# Worked Mutations on a Helical Minibinder for a DUF6455 Domain-Containing Protein

The target is a DUF6455 domain-containing protein from Rhodobacterales, and the binder is a 93-residue helical minibinder. Structures and effects alike are computed, inferred from modelled complexes rather than measured.

Target sequence: MFGFKKMDEHADLVGRMADALGVDLIEEMQAGRLAPQELRATVVRCVGCGGAEDCAHFLSAHPDGADHTPAYCRNKDLLETLRGA

Starting binder sequence: MLLEQLSPSERKFVKKMYQHINLILDEIKRVEEAENLSKKEKKEIAEYLLRFMKFFARIFKKAAKRTDDKSARETYKSAAANLEKIIERLEKN

The predicted pose of the binder on its target:
């Protein structure tokens, strides 16, 4: 099991990645486009990725936002779908 | 109590949040009752699941700060407070 610190780190990374793409996760949930179980799954997928350092560097390199997640992001399909919807 | 004053989408949001929160609570109960886990393992898994409860409490707090609708704000604040009480009770055990 990954432990509590990893989960908090990856929840933060998911939120920061969404922000970088201009995806408002709270709005997507309130609009019904993102269910709570889907949000939990994004954190779990992120924990399983193992690329937290690379993800953090990507986010630091894109303070003004990005059009796409890195190719390795296991949440790429979900986040880019929410962005393009 | 305030659910009837919410828009249909706001009600759906609150309902889906509570549905998933209840699933997490059921998961915690199953872990506590598991015969194949040590006391230490049960505590670690339960604390892991409680972190998601805290995460969802933060979601309600953020939703409360973002809305101009008093009914929605009070409903989200109340939901966050209820979750925090549940978390506190479970952490005591």
């Amino acid at each position: 099991m990954f432990g509590f610190k990893k989960m908090d780190e990856h929840a933060d990374l998911v939120g920061r990645m969404a922000d970088a793409l201009g995806v408002d996760l709270i709005e997507e949930m309130q609009a019904g486009r993102l269910a709570p179980q889907e949000l939990r799954a994004t954190v779990v997928r992120c924990v399983g990725c193992g690329g937290a350092e690379d993800c953090a560097h990507f986010l630091s390199a894109h303070p003004d936002g990005a059009d796409h997640t890195p190719a390795y992001c296991r949440n790429k399909d979900l986040l880019e779908t929410l962005r393009g919807a | 109590m305030l659910l009837e004053q919410l828009s249909p989408s706001e009600r759906k949001f609150v309902k889906k949040m509570y549905q998933h929160i209840n699933l997490i609570l059921d998961e915690i109960k199953r872990v506590e009752e598991a015969e194949n886990l040590s006391k230490k393992e049960k505590k670690e898994i339960a604390e892991y699941l409680l972190r998601f409860m805290k995460f969802f409490a933060r979601i309600f707090k953020k939703a409360a700060k973002r809305t101009d609708d008093k009914s929605a704000r009070e409903t989200y604040k109340s939901a966050a407070a209820n979750l925090e009480k549940i978390i506190e009770r479970l952490e005591k055990n």

In the starting model, binder helices 1 and 2 lie across a largely helical face of the target. From helix 1, Phe13 rests on target Met29 and Gln30, while Lys16, Met17 and His20 gather around target Pro36. His20 also hydrogen-bonds to target Arg40, and Glu27 forms a salt bridge with it. From helix 2, Phe52, Phe55 and Ile59 cover a greasy strip that includes target Met7, Ala11, Ile26, Leu39 and Val43, and Phe56 sits on Pro36. Glu47 and Tyr48 reach target Phe4. Arg51 and Arg66 pair with target Asp8 and Asp24.

Each trial below changes the parent sequence, meaning the best design so far. Try to predict each outcome before reading the result.

1. The first trial makes two mutations in binder helix 2: arginine 51 to aspartate and alanine 63 to tryptophan. Does the complex tolerate them?
Result: The pair is predicted to destabilize the complex severely, so the parent sequence stays. Arg51 had paired with target Asp8 and touched Phe4 and Met7; Ala63 had only grazed Ile26 and Gln30. The model no longer places the mutant reliably. Aspartate facing Asp8 probably adds repulsion, but the trial cannot separate this from the effect of the bulky tryptophan.

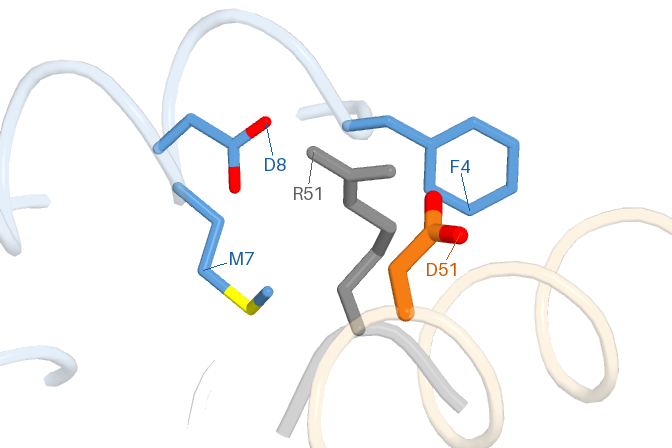
Close-up of arginine 51 to aspartate, laid onto the earlier design's pose, with the old side chain gray, the new one orange and target Phe4, Met7 and Asp8 blue. In every panel, a dashed line is a polar contact in that particular model; the text goes by what most predictions agree on, which may be fewer bonds.

2. What happens when one residue in the middle of helix 2 changes, isoleucine 59 to aspartate?
Result: The predicted effect is strongly negative, and the parent sequence is kept. Ile59 had nestled against target Ile26, Met29 and Leu39, all greasy. With aspartate there, the computed binding mode is lost. The likely reason is that a charged side chain is poorly suited to a nonpolar patch.

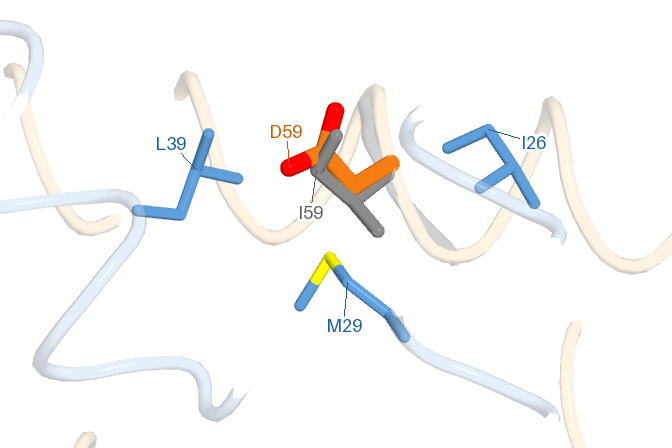
Close-up of isoleucine 59 to aspartate, laid onto the earlier design's pose, with target Ile26, Met29 and Leu39.

3. This trial combines alanine 63 to arginine with arginine 66 to glutamine, one helical turn apart in helix 2. Can positive charge be moved along the helix in this way?
Result: The calculation strongly disfavors the pair, and the parent sequence is unchanged. Ala63 had made only slight contact with target Ile26 and Gln30, whereas Arg66 had bridged to Asp24 and covered Ile26. No dependable interface is modelled afterward. A long charged side chain at 63 may crowd the greasy surface near Ile26, but the two mutations are not tested apart here.

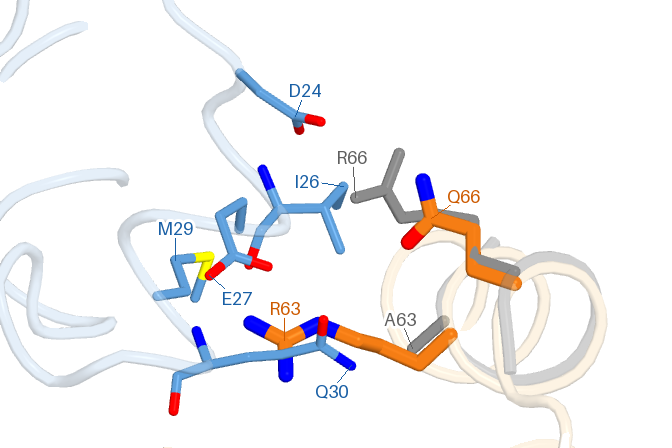
Close-up of arginine 66 to glutamine and alanine 63 to arginine, laid onto the earlier design's pose, with target Asp24, Ile26, Glu27, Met29 and Gln30.

4. Phenylalanine 52 to leucine exchanges an aromatic side chain in helix 2 for a smaller greasy one. Is the ring needed?
Result: The mutation is predicted to be beneficial, and Leu52 joins the parent sequence. Phe52 had touched target Met7, Arg40 and Val43; Leu52 keeps only Arg40, while binder Glu44 gains contact with Phe4. A shorter contact list does not explain a gain. Perhaps the smaller side chain simply fits with less crowding.

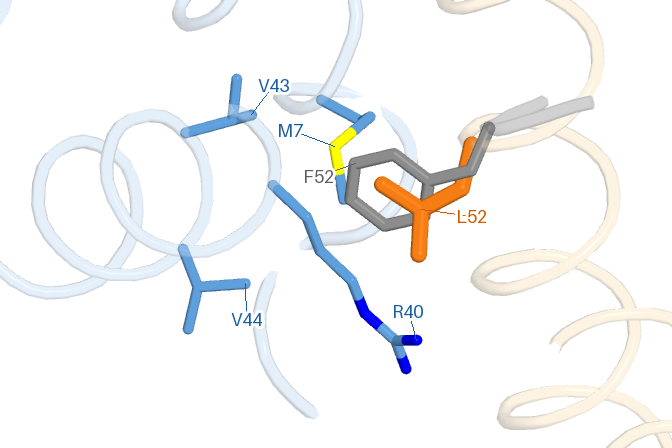
Close-up of phenylalanine 52 to leucine, with target Met7, Arg40, Val43 and Val44.

5. Three mutations arrive together: methionine 17 to glutamine and isoleucine 24 to tyrosine in helix 1, and tyrosine 48 to methionine in helix 2. What is their combined effect?
Result: Together they are predicted to be highly deleterious, and the parent sequence remains. Met17 had rested on target Pro36, Ile24 had lightly met Arg40, and Tyr48 had covered Met7 and Val44. The triple mutant has no trustworthy modelled interface. Polar glutamine against Pro36 is one possible contributor, but the blame cannot be assigned.

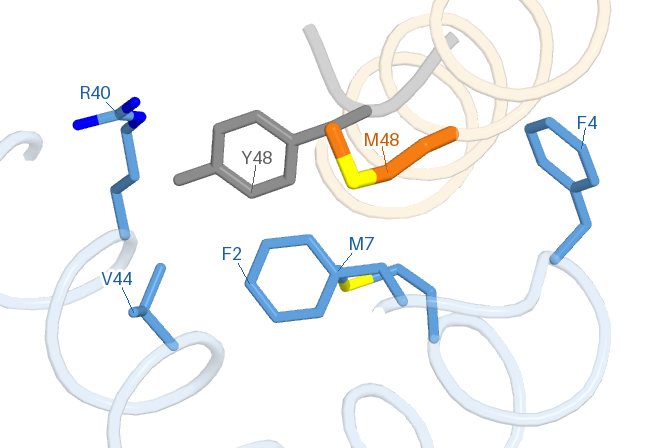
Close-up of tyrosine 48 to methionine, with target Phe2, Phe4, Met7, Arg40 and Val44.

6. Leucine 49 to phenylalanine, phenylalanine 55 to tyrosine and alanine 63 to isoleucine all fall in helix 2. Does this added bulk and polarity help?
Result: The calculation calls the set neutral, so the parent sequence is not replaced. Phe49 still only skims target Arg40. Tyr55 keeps Ala11 and Leu39 but drops Val43, and Ile63 settles more firmly on Ile26 and Gln30. Elsewhere, Glu10 gains a hydrogen bond to Gln30, while Phe56 loses Pro36 and Ile59 loses Ile26 and Leu39. The gains and losses plausibly offset one another.

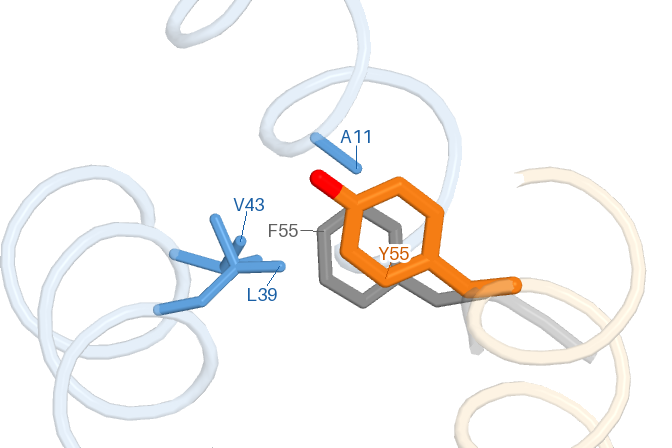
Close-up of phenylalanine 55 to tyrosine, with target Ala11, Leu39 and Val43.

7. Here phenylalanine 56 to methionine is joined by lysine 62 to tyrosine, again in helix 2. Can a flexible greasy side chain stand in for the ring at 56?
Result: The pair is predicted to destabilize the complex severely, and the parent sequence holds. Phe56 had lain on target Pro36 and Lys62 on Ile26; neither contact survives in a reliable model. Losing the aromatic surface beside Pro36 may matter, though the change at 62 could share the responsibility.

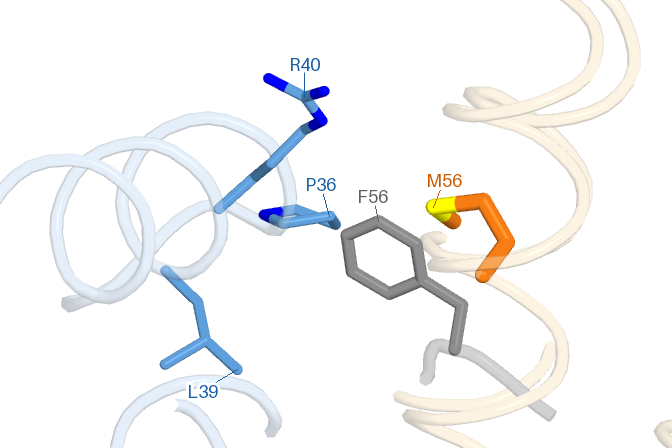
Close-up of phenylalanine 56 to methionine, with target Pro36, Leu39 and Arg40.

8. Leucine 52 to glutamate places a negative charge near target Arg40. Does that attraction pay?
Result: It does not: the predicted effect is strongly negative, and Leu52 stays in the parent sequence. Leu52 had rested against Arg40, and the glutamate variant gives no dependable pose. Opposite charges might have been expected to help, so the position probably needs a nonpolar side chain more than a partner for Arg40.

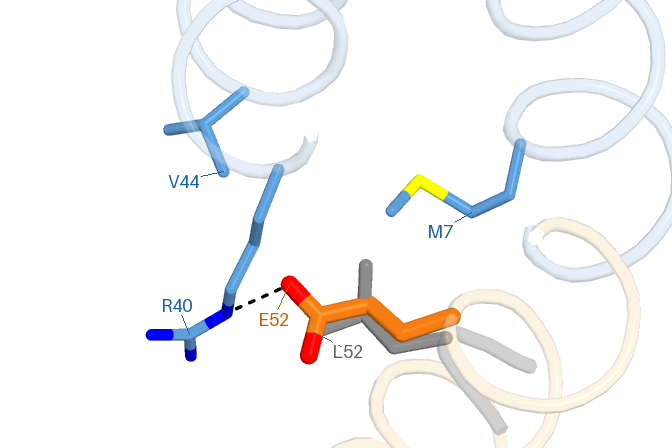
Close-up of leucine 52 to glutamate, with target Met7, Arg40 and Val44.

9. Serine 9 to arginine, in helix 1, is paired with lysine 43 to arginine, in helix 2. What might longer or altered positive side chains do?
Result: The pair is favored by the calculation, and both mutations enter the parent sequence. Ser9 had only brushed target Gln30; Arg9 lies on Gln30 and forms a salt bridge with Glu27. Position 43 has no lasting target contact before or after. Arg66 also gains a salt bridge with Glu27, and Ile45 reaches Met1, while Glu44 loses Phe4 and Ile59 loses Ile26. New charge pairing with Glu27 is the likeliest source of the gain, although the two mutations were not separated.

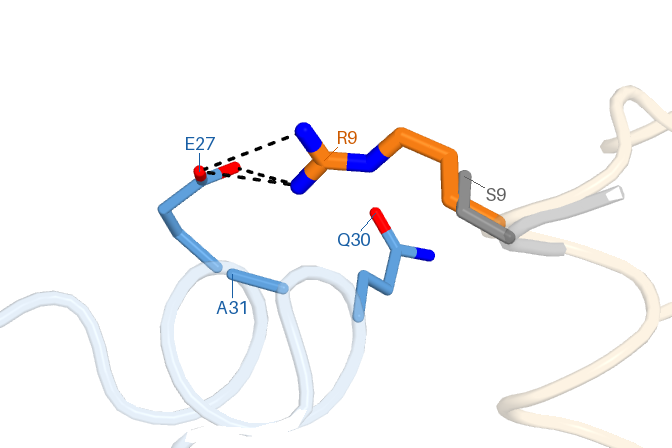
Close-up of serine 9 to arginine, with target Glu27, Gln30 and Ala31.

10. Phenylalanine 56 to leucine tests position 56 on its own. Is greasiness enough?
Result: The mutation is predicted to be deleterious, plainly though not drastically, and Phe56 is retained. Phe56 had covered target Pro36; Leu56 has no lasting target contact, and Tyr48's new contact with Val44 does not make up for it. The smaller, nonaromatic side chain probably leaves Pro36 uncovered.

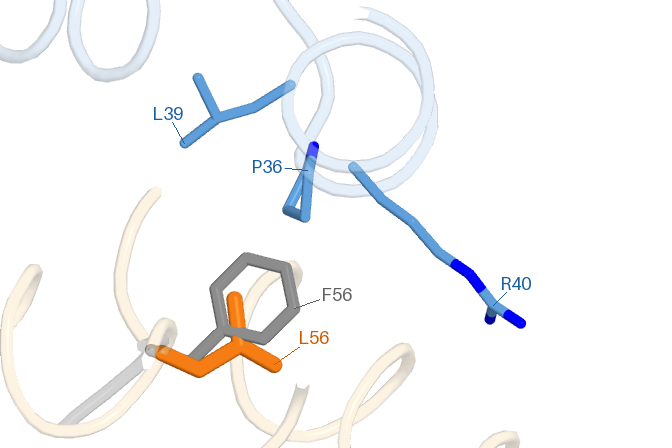
Close-up of phenylalanine 56 to leucine, with target Pro36, Leu39 and Arg40.

11. Glutamate 47 to aspartate shortens an acidic side chain in helix 2. Does one carbon matter?
Result: The mutation is predicted to be neutral, so the parent sequence keeps Glu47. Glu47 has no lasting target contact in this parent, whereas Asp47 touches target Phe4. An acidic group gains little from a greasy ring, which may be why the added contact brings no benefit.

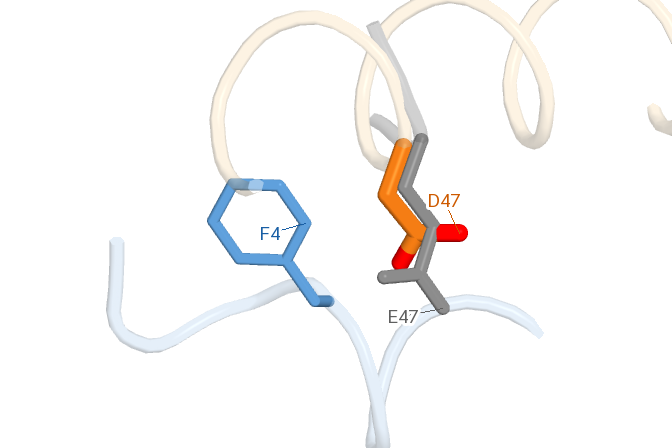
Close-up of glutamate 47 to aspartate, with target Phe4.

12. Three mutations come together: phenylalanine 13 to isoleucine and glutamate 27 to lysine in helix 1, and isoleucine 59 to lysine in helix 2. Can the interface absorb them?
Result: The set is predicted to be highly deleterious, and none is carried forward. Phe13 had covered target Met29 and Gln30, Glu27 had bridged to Arg40, and Ile59 had rested on Leu39. The modelled interface is no longer reliable. Lysine 27 would probably repel Arg40, but the three effects remain entangled.

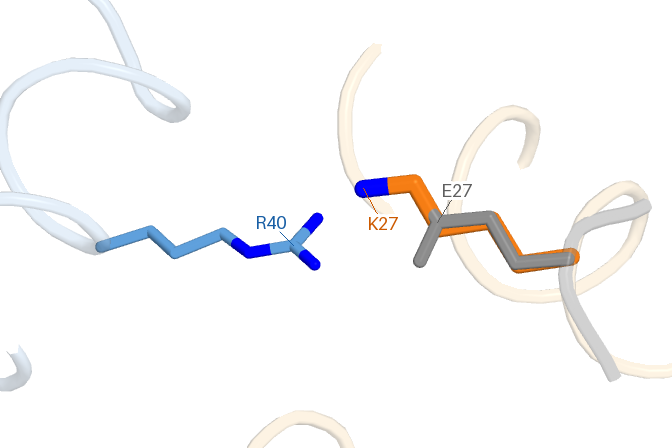
Close-up of glutamate 27 to lysine, laid onto the earlier design's pose, with target Arg40.

13. Arginine 66 to glutamine now appears alone. Does helix 2 need the charge here?
Result: The calculation finds essentially no change, and the parent sequence retains Arg66. Arg66 had salt bridges with target Asp24 and Glu27, a hydrogen bond to Gln30 and contact with Ile26. Gln66 keeps Ile26 and hydrogen-bonds to Asp24. Ala63 gains Ile26, while Ile45 loses Met1. Glutamine's polar group may preserve enough of the interaction.

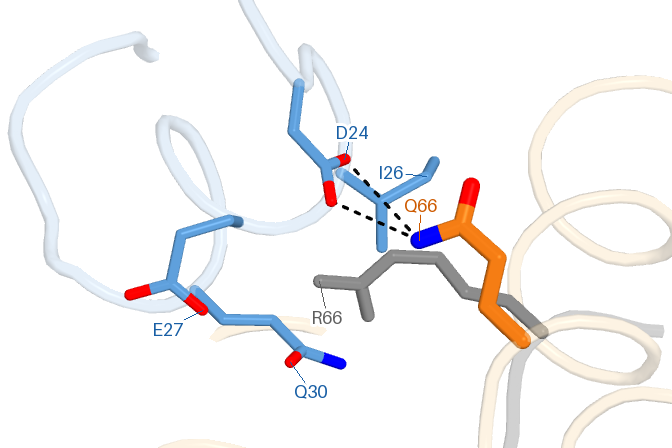
Close-up of arginine 66 to glutamine, with target Asp24, Ile26, Glu27 and Gln30.

14. Tyrosine 48 to alanine removes nearly an entire side chain from helix 2. How much was it contributing?
Result: Little, by this calculation: the mutation is predicted to be neutral, and Tyr48 stays. Tyr48 had touched target Phe4 and Met7 and hydrogen-bonded to Arg40; Ala48 merely grazes the first two. Ile59 gains Ile26, but Arg66 loses Glu27. The contacts do not clearly explain why so large a trim costs so little.

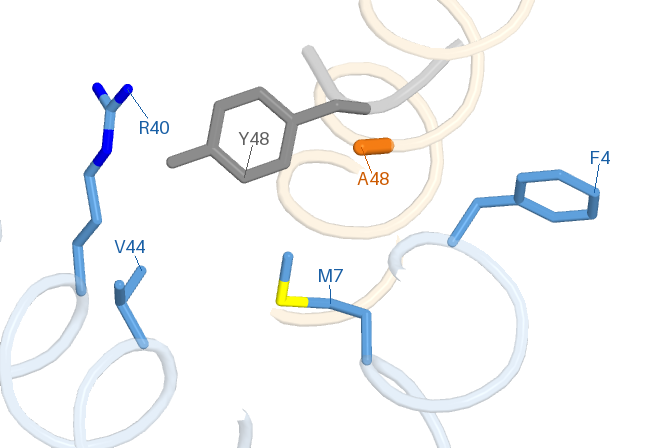
Close-up of tyrosine 48 to alanine, with target Phe4, Met7, Arg40 and Val44.

15. Tyrosine 76 to phenylalanine, in helix 3, removes a single hydroxyl. Is it important?
Result: The predicted effect is close to nil, and the parent sequence keeps Tyr76. Tyr76 had hydrogen-bonded to target Gln30, which Phe76 only skims. Arg66 also loses its hydrogen bond to Gln30, while Ile59 gains Ile26. The added greasy contact may compensate for the lost polar ones.

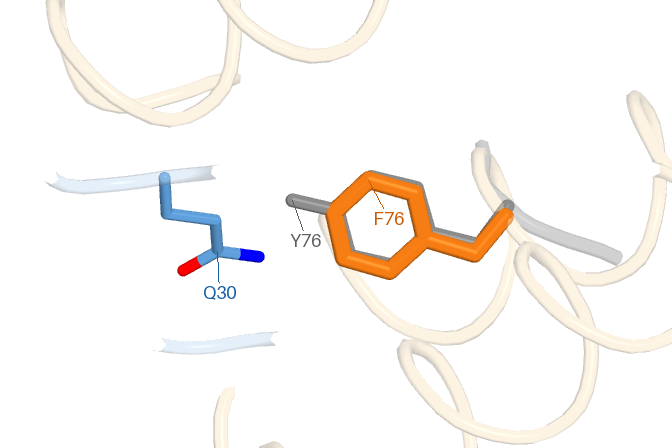
Close-up of tyrosine 76 to phenylalanine, with target Gln30.

16. Methionine 17 to valine in helix 1 joins tyrosine 48 to tryptophan and arginine 51 to glutamine in helix 2. What does the trio do?
Result: The trio is predicted to stabilize the complex, and all three mutations are carried forward. Val17 touches target Met29 and Pro36 more lightly than Met17 touched Pro36. Trp48 gives up Phe4 and the hydrogen bond to Arg40, but keeps Met7 and reaches Val47. Gln51 trades Phe4 and the Asp8 salt bridge for Met7. Ile59 gains Ile26, and Ile45 loses Met1. Broader greasy cover from tryptophan may help, but no single mutation can be credited.

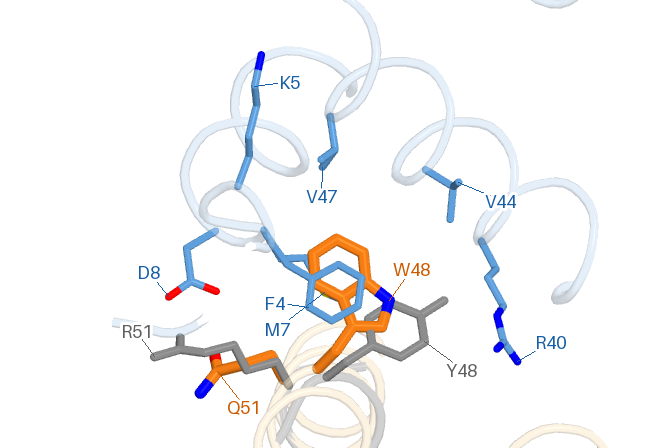
Close-up of tyrosine 48 to tryptophan and arginine 51 to glutamine, with target Phe4, Lys5, Met7, Asp8, Arg40, Val44 and Val47.

17. Glutamate 44 to glutamine removes a negative charge in helix 2 at nearly constant size. Does the charge matter?
Result: The mutation is predicted to be neutral, and Glu44 remains. Glu44 had rested on target Phe4, while Gln44 rests on Met1 instead. Neither neighbor is charged, which may be why losing the charge matters little.

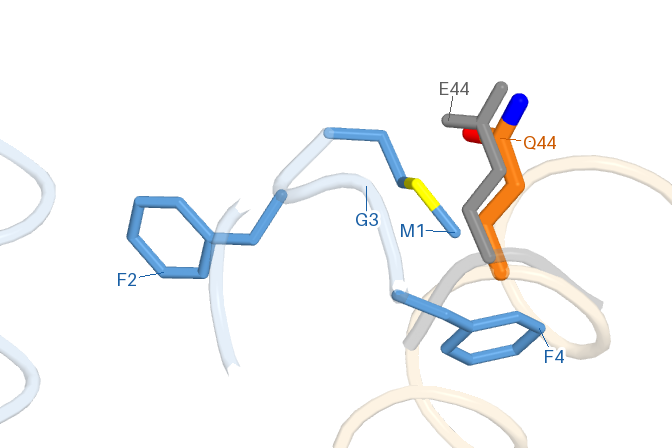
Close-up of glutamate 44 to glutamine, with target Met1, Phe2, Gly3 and Phe4.

The best design overall is therefore the parent sequence left by trial 16, predicted to be far better than the start. It carries Arg9, Val17, Arg43, Trp48, Gln51 and Leu52.

Final binder sequence: MLLEQLSPRERKFVKKVYQHINLILDEIKRVEEAENLSKKEKREIAEWLLQLMKFFARIFKKAAKRTDDKSARETYKSAAANLEKIIERLEKN

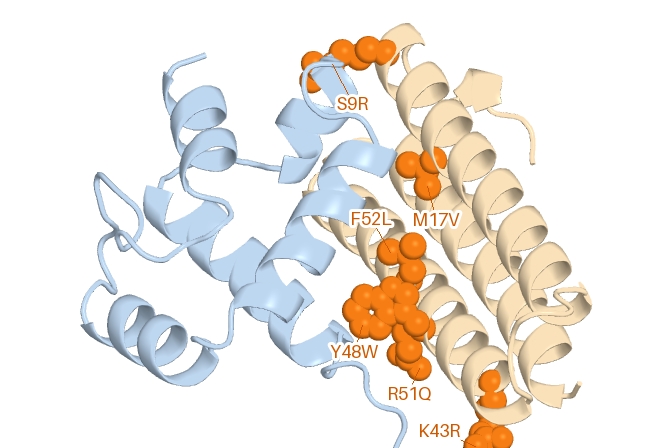
The whole final complex, with the target pale blue, the binder pale orange and the side chains that differ from the start shown as orange spheres.

What does this target want from a binder? The predictions favor a greasy core from helix 2, framed by charges that match the target's own. Position 59 should stay nonpolar against target Ile26 and Leu39: aspartate alone is strongly disfavored, and lysine appears only in a failed group. Position 52 favors leucine over phenylalanine and rejects glutamate. Position 56 favors phenylalanine over Pro36; leucine is worse, and methionine fails in company. Phe55 covers Ala11, Leu39 and Val43, and Phe13 covers Met29, but neither has been tested alone.

Around this core, an arginine at 9 is a promising partner for Glu27, and Glu27 of the binder suits target Arg40. Position 66 tolerates arginine or glutamine near Asp24. At 51, glutamine is acceptable within a favorable trio, whereas aspartate near Asp8 looks risky. Position 48 tolerates alanine and may profit from tryptophan. Above all, the predictions advise against putting charge into the greasy strip, or like charge opposite like.